# Antibody Fv edits against a Hyphomicrobiales phage tail protein

Target, a phage tail protein from Hyphomicrobiales: MPLIWQNDEIVEVSDEELGPIPGPPPLTVDDYRRAIQAHIDTTARQRNYDSGVTCASYLGSTNTAWAAEATAFVAWRDAVWAHAYTELAAVEAGEREQPTVAEIVDELPAMGWPA

Starting Fv (heavy chain H: and light chain L:, each numbered sequentially): VH: QVQLQESGAEVMKPGASVKISCKATGYTSKSNAIEWVKQRPGHGLEWIGEILANVGVIYYNEKFKGKATFTADTSSNTAYMQLSSLTSEDSAVYYCARVNKKGGYWGQGTTLTVSS VL: DIELTQSPATLSVTPGDSVSLSCRASQSVYNKLHWYQQKSHESPRLLIKYATELESGIPSRFSGSGSGTDFTLSINSVETEDFGMYFCQQTYQQPFTFGGGTKLEIK

This is the structural model for those sequences.
């Protein structure tokens, strides 16, 4: 008997209740979080940092250019998560229909690397 | 200007595999999402799935799981769809598309003919 | 899967007529409904996005209305270049789906 999550409980359902083989599970908050983190890491790689964490580690760098990049990147990363949490709250409040992952990623703030 | 250029028409035997490419030029959204669509004569348009190339996320229509496999090469801004175990039901025009709030752009289509 | 039902299947008109094409969804798709035109041997061309937003470069004689389950594409004063197939698409819930189409042809 297949099992599913329902109201924070695992329940047993019959094949008749499932119908055809079910599609993939609904998107979760973790699906959005992982895609946003991947976007952050991809953005860091534009300047040859291995990841967002690696880029952020240069905040105290003695290389002036790397420190400037890290400062701008951290401010941007914080703006990205601020936007994400604002939109999650809007969806939970019924003020916004649930977006696709592509829609959320595409509306994130643009990164402005220092000159 | 955004342009999507697909690979050329293919004639294949049943049981073979084919890989269709979609090279994008111009604006790339943050997700770099590419949609794949099948069109058969008399059957309209079917969404195969999408790849968000810049974030490594892929979604397949359940009807095409096991048939279609998406990959991408972000350095060349090219998406790929592989179709495996070809049958006559796979004979169709295949489109790649990029549709977001800034606009919608479609490749020219790749005609696939599967015949013995 | 969300089914989109387009009507009529074929619409025969004279240039200069005004027409409306219908797309009905089997459940609410909110405003995530898009309209495309496809001429013979061409790729689909986006006309209207998010139910009502005219795509850049599309003539203003095209307009979209509706939300939820009932959507309409309107063409004021049809021109000869407008004949072809019209499809609606929903992008609210995967798998994304298309309507069966309406053929707009010369009477």
């Amino acid at each position: 008997m297949p099992l599913i999550w329902q109201n924070d409980e695992i329940v047993e359902v019959s094949d008749e209740e499932l119908g055809p083989i079910p599609g993939p599970p609904p998107l979760t908050v973790d699906d959005y979080r992982r895609a946003i983190q991947a976007h952050i890491d991809t953005t860091a790689r534009q300047r040859n940092y291995d990841s967002g964490v690696t880029c952020a580690s240069y905040l105290g760098s003695t290389n002036t250019a790397w420190a400037a990049e890290a400062t701008a990147f951290v401010a941007w990363r914080d703006a990205v998560w601020a936007h994400a949490y604002t939109e999650l709250a809007a969806v939970e409040a019924g003020e916004r229909e649930q977006p696709t992952v592509a829609e959320i990623v595409d509306e994130l703030p643009a990164m402005g690397w220092p000159a | 200007q955004v342009q999507l250029q697909e690979s050329g028409a293919e004639v294949m035997k049943p049981g073979a595999s084919v890989k269709i490419s979609c090279k994008a030029t111009g604006y790339t959204s943050k997700s770099n999402a590419i949609e794949w669509v099948k069109q058969r004569p008399g059957h309209g348009l079917e969404w195969i799935g999408e790849i968000l190339a810049n974030v490594g996320v892929i979604y397949y229509n359940e009807k095409f799981k096991g048939k279609a496999t998406f990959t991408a090469d972000t350095s060349s801004n090219t998406a790929y769809m592989q179709l495996s175990s070809l049958t006559s039901e796979d004979s169709a025009v295949y489109y790649c598309a990029r549709v977001n709030k800034k606009g919608g752009y479609w490749g020219q289509g790749t005609t696939l003919t599967v015949s013995s | 899967d969300i089914e989109l039902t387009q009507s009529p299947a074929t619409l025969s008109v004279t240039p200069g007529d005004s027409v409306s094409l219908s797309c009905r969804a089997s459940q609410s798709v909110y405003n995530k409904l898009h309209w495309y035109q496809q001429k013979s041997h061409e790729s689909p061309r986006l006309l209207i996005k998010y139910a009502t937003e005219l795509e850049s470069g599309i003539p203003s004689r095209f307009s979209g209305s509706g939300s939820g389950t009932d959507f309409t594409l309107s063409i004021n004063s049809v021109e000869t270049e407008d004949f072809g197939m019209y499809f609606c698409q929903q992008t609210y819930q995967q798998p994304f789906t298309f309507g069966g189409g309406t053929k707009l042809e010369i009477k």

All structures and binding effects here are computed predictions, not measurements.

## Round 1: H:S29F, H:S31M, H:V55G

With H:S29F, H:S31M and H:V55G in place, the binder is predicted to bind far worse than the starting design, which remains the parent sequence.

In the parent, H:Ser29 and H:Ser31 of CDR-H1 hydrogen-bond to target Asp106, while H:Val55 of CDR-H2 rests against target Ala38 and His39. The variant has no reliable pose. Losing two hydroxyls and the valine's packing could explain this, but the effects cannot be separated.

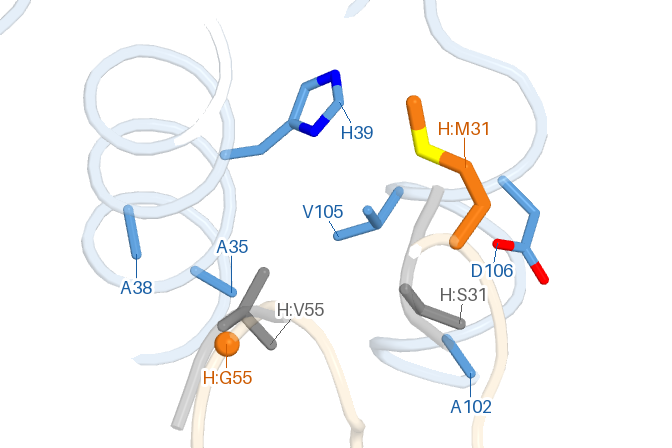
H:S31M and H:V55G overlaid on the parent pose near target Ala38, His39 and Asp106, with old side chains gray, new ones orange and target residues blue. Each close-up shows one of several predicted models, with close polar atoms joined by dashes; the text goes by what most predictions agree on, which may be fewer bonds.

## Round 2: H:S31H, H:A33M, L:Y30N

Predicted affinity following H:S31H, H:A33M and L:Y30N falls sharply relative to the parent sequence.

H:Ser31 normally sits against target Ala102 and Val105, H:Ala33 grazes Ala102, and L:Tyr30 of CDR-L1 lies against target Glu97. The larger heavy-chain residues may crowd the target helix, though no dependable pose confirms it.

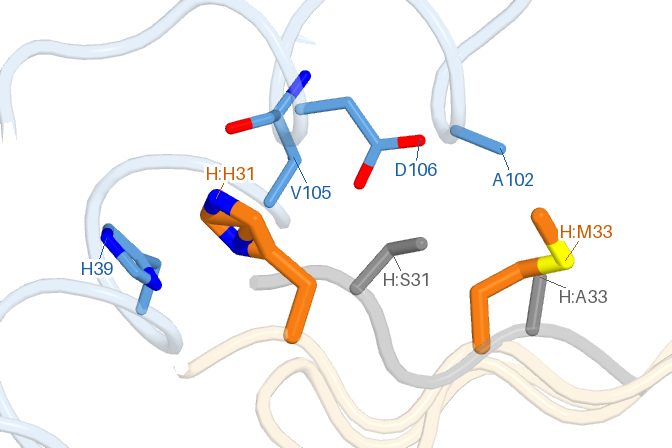
H:S31H and H:A33M beside target Ala102, Val105 and Asp106.

## Round 3: H:S31N, H:L52E, L:Y30G

This round models H:S31N, H:L52E and L:Y30G, which appear to impair binding severely.

The edits replace the serine bonded to target Asp106, remove the ring against target Glu97, and put a charge where H:Leu52 of CDR-H2 covers target Val101 and Ala102. The new contacts are uncertain, and any of these changes could contribute.

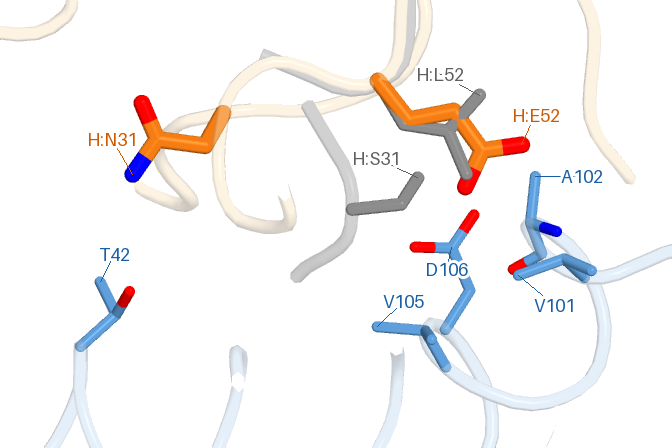
H:S31N and H:L52E overlaid on the parent pose near target Val101, Ala102 and Asp106.

## Round 4: H:L52E

With H:L52E alone, the binder is expected to bind far worse than the parent sequence.

Leucine matches the nonpolar surface of target Val101 and Ala102. Glutamate would probably have to shed water there without a compensating partner. The variant cannot be placed confidently, but this edit is enough by itself for a large predicted loss.

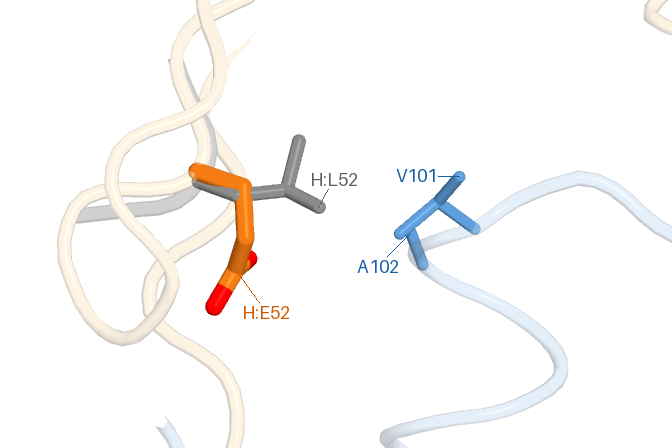
H:L52E overlaid on the parent pose beside target Val101 and Ala102.

## Round 5: L:Y50S

Following L:Y50S, computed affinity decreases relative to the parent sequence.

L:Tyr50 of CDR-L2 hydrogen-bonds to target Glu103. Serine also carries a hydroxyl but is probably too short to reach that carboxylate, although its placement is uncertain.

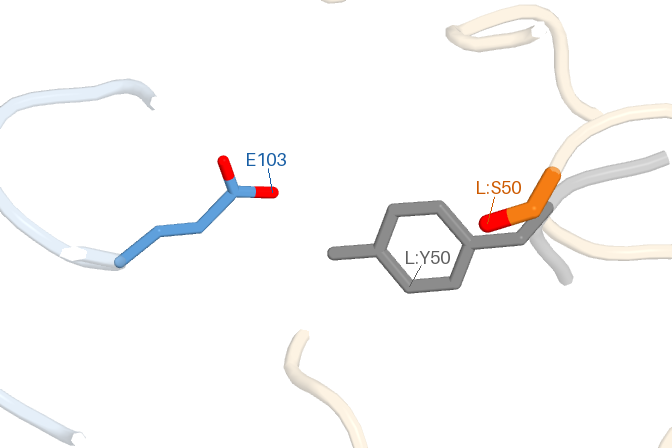
L:Y50S beside target Glu103.

## Round 6: H:K30R, L:Y30H, L:K32Y

Modeled together, H:K30R, L:Y30H and L:K32Y appear to weaken binding greatly.

In the parent sequence, H:Lys30 of CDR-H1 lies against target His39 and Val105 and bonds to the backbone of Asp106 and Leu108. In CDR-L1, L:Tyr30 meets target Glu97 and L:Lys32 forms a salt bridge with target Glu103. Losing that charge pair is one possible cause, but no trustworthy pose emerges.

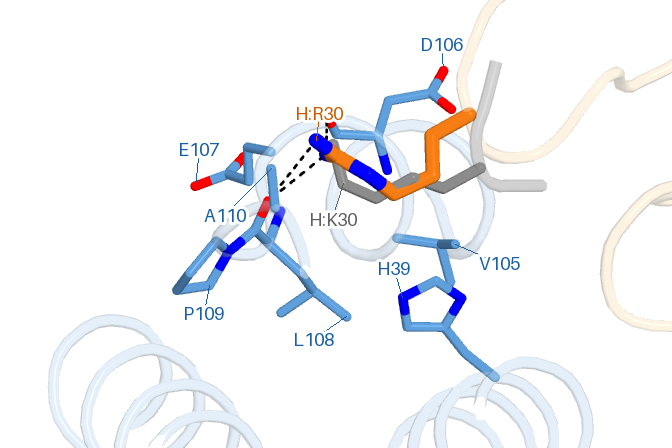
H:K30R near target His39, Val105, Asp106 and Leu108.

## Round 7: H:A33I

With H:A33I in place, the binder is predicted to bind worse than the parent sequence.

H:Ala33 of CDR-H1 makes only glancing contact with target Ala102. The isoleucine's contacts are unresolved, but the result suggests little spare room, consistent with the methionine variant in round 2.

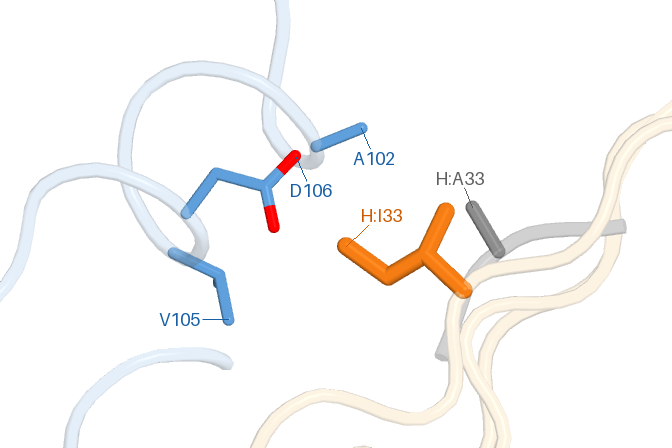
H:A33I near target Ala102, Val105 and Asp106.

## Round 8: H:S31D, H:N54H, L:N31K

Modeled affinity following H:S31D, H:N54H and L:N31K drops steeply, so the starting design is still the parent sequence.

Before the edits, H:Ser31 bonds to target Asp106, the backbone of H:Asn54 in CDR-H2 bonds to target Thr42, and L:Asn31 of CDR-L1 has no stable partner. An aspartate facing Asp106 may be repelled, though the edits are not isolated and the pose is unreliable.

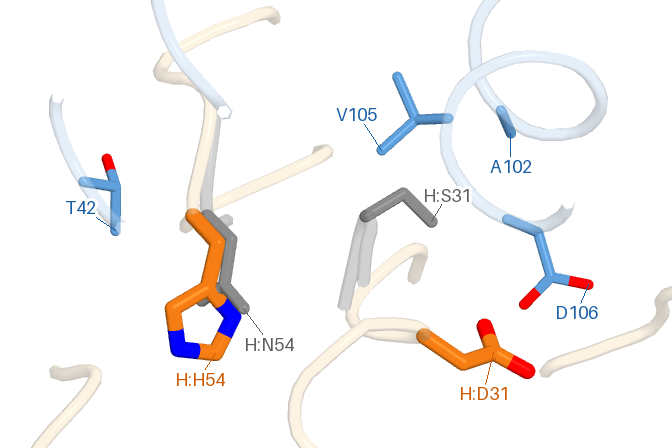
H:N54H and H:S31D near target Thr42 and Asp106.

## Round 9: H:K30N

The edit modeled here is H:K30N, and it appears to enhance binding greatly. The variant becomes the parent sequence.

Like lysine, H:Asn30 packs against target His39, Val105 and Asp106, and its backbone still bonds to Asp106. Its side chain now hydrogen-bonds to the target backbone at Val105 and Leu108 instead of Asp106 and Leu108, and packing against Leu108 is lost. A short, neutral amide can both donate and accept hydrogen bonds, so it may fit this backbone without the cost of immobilizing a long, charged chain.

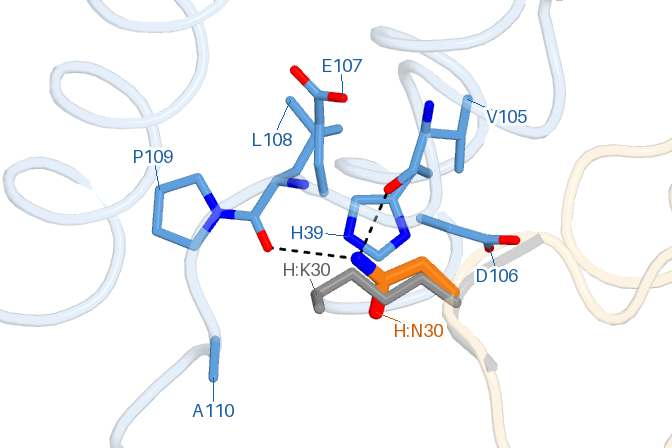
H:K30N among target His39, Val105, Asp106 and Leu108.

## Round 10: H:N30S

With H:N30S, the binder is expected to bind worse than the new parent sequence.

Serine keeps the contact with target Val105 and its own backbone bond to Asp106. It gives up packing against His39 and Asp106, along with the bonds to the target backbone, presumably because it lacks the reach.

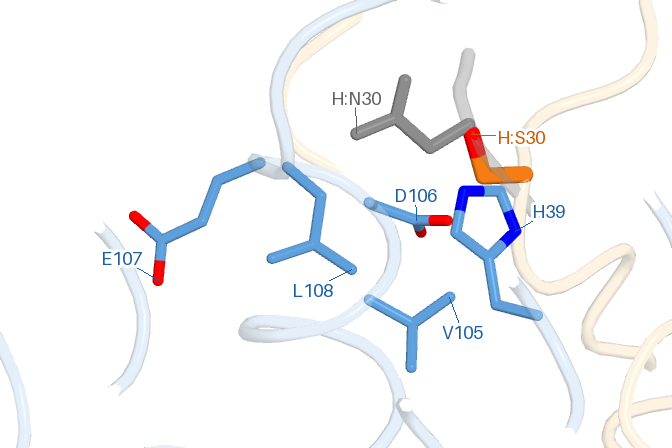
H:N30S near target His39, Val105 and Leu108.

## Round 11: H:N30T

Predicted affinity following H:N30T falls far below that of the parent sequence.

Threonine touches target His39 and Val105 but does not reproduce asparagine's bonds to the target backbone. The binder also shifts, and H:Asn54 loses its bond to target Thr42. Branching close to the main chain may be awkward here, which could explain the larger loss than with serine.

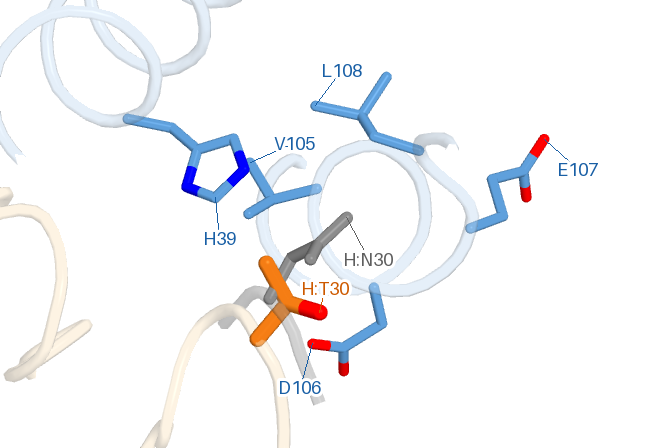
H:N30T near target His39, Val105 and Asp106.

## Round 12: H:S31T

When modeled, H:S31T appears to leave binding about the same, and the parent sequence keeps serine.

Threonine preserves the side-chain and backbone hydrogen bonds to target Asp106 and the contact with Val105, while trading packing against Ala102 for Asp106. A small hydroxyl-bearing residue seems to be what matters.

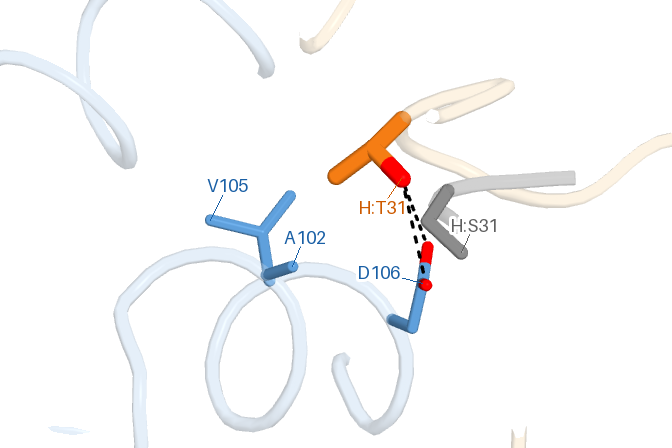
H:S31T beside target Ala102, Val105 and Asp106.

## Round 13: H:N30D, H:L52I, L:P95L

With H:N30D, H:L52I and L:P95L in place, the binder is predicted to bind far worse than the parent sequence.

H:Asp30 loses asparagine's hydrogen bonds and brings a negative charge close to target Asp106. H:Ile52 keeps leucine's contacts, while L:Leu95 of CDR-L3 loses proline's faint touch on target Pro24. The binder moves: H:Val55 gains target Ala35, but H:Ser29 loses its bond to Asp106 and H:Ser31 its packing against Ala102. Charge repulsion is a plausible contributor, though it is not tested alone.

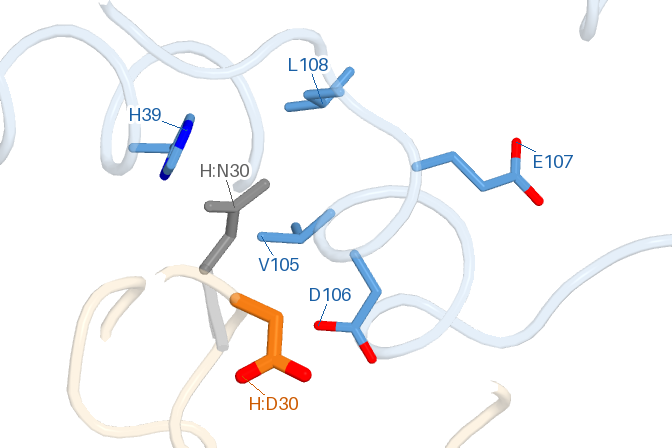
H:N30D near target His39, Val105 and Asp106.

## Round 14: H:S29P

Computed affinity increases following H:S29P, and the edit joins H:K30N in the parent sequence.

Proline replaces serine's hydrogen bond to target Asp106 with packing against the same residue. That exchange alone does not obviously explain the gain. The ring may steady CDR-H1 in a shape that suits the neighboring contacts.

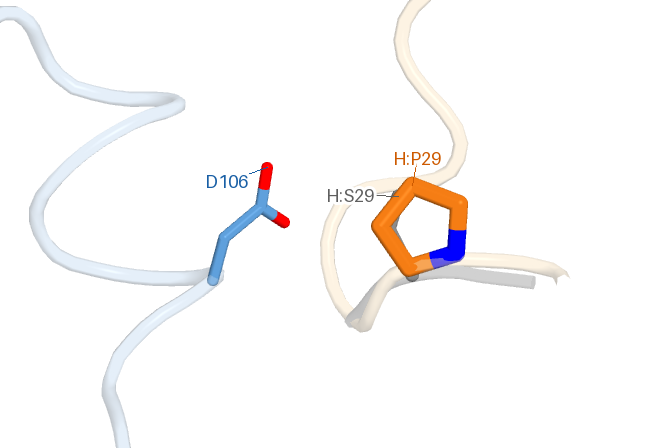
H:S29P beside target Asp106.

## Round 15: H:V55L, H:V57I, L:N31S

This round models H:V55L, H:V57I and L:N31S, which appear to enhance binding over the parent sequence and are kept.

In CDR-H2, H:Leu55 retains target Ala38 and His39 and also reaches Val105, while H:Ile57 meets target Ala35 where valine had no lasting contact. L:Ser31 forms new side-chain and backbone hydrogen bonds to target Glu97. These gains apparently outweigh the loss of the bond from H:Asn30 to target Leu108, but no single edit can take the credit.

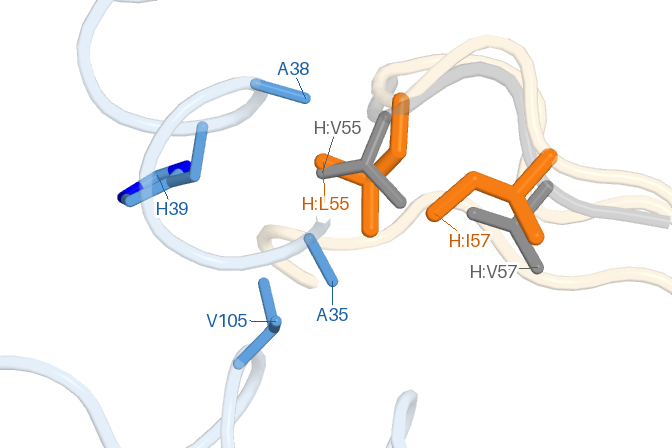
H:V55L and H:V57I near target Ala35, Ala38, His39 and Val105.

## Final design

The best design carries H:S29P, H:K30N, H:V55L, H:V57I and L:N31S. It has a confidently modeled interface and is predicted to bind far better than the starting Fv.

Final sequence: VH: QVQLQESGAEVMKPGASVKISCKATGYTPNSNAIEWVKQRPGHGLEWIGEILANLGIIYYNEKFKGKATFTADTSSNTAYMQLSSLTSEDSAVYYCARVNKKGGYWGQGTTLTVSS VL: DIELTQSPATLSVTPGDSVSLSCRASQSVYSKLHWYQQKSHESPRLLIKYATELESGIPSRFSGSGSGTDFTLSINSVETEDFGMYFCQQTYQQPFTFGGGTKLEIK

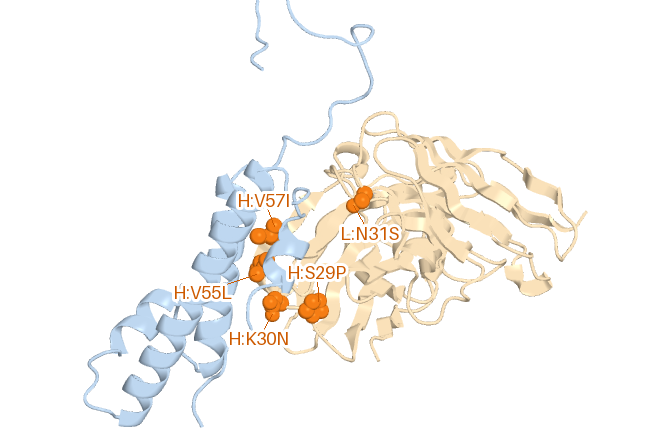
The final complex, with the target pale blue, the binder pale orange and side chains that differ from the start as orange spheres.

## What this target wants from a binder

Around target Val105 and Asp106, the predictions favor compact, neutral CDR-H1 residues: H:Pro29 for packing, H:Asn30 for an amide that reaches the target backbone, and serine or threonine at H:31 for a hydroxyl.

Along the target helices, they favor aliphatic side chains at H:52, H:55 and H:57. On the light chain, they favor hydrogen-bond donors and positive charge facing the target's glutamates: L:Ser31 at Glu97, and L:Lys32 and L:Tyr50 at Glu103. Support for H:55, H:57, L:31 and L:32 comes only from contacts and combined edits.

Single edits argue against glutamate at H:52, isoleucine at H:33, serine at L:50, and serine or threonine at H:30. Combined edits suggest, less firmly, avoiding bulk at H:31 and acidic residues beside target Asp106.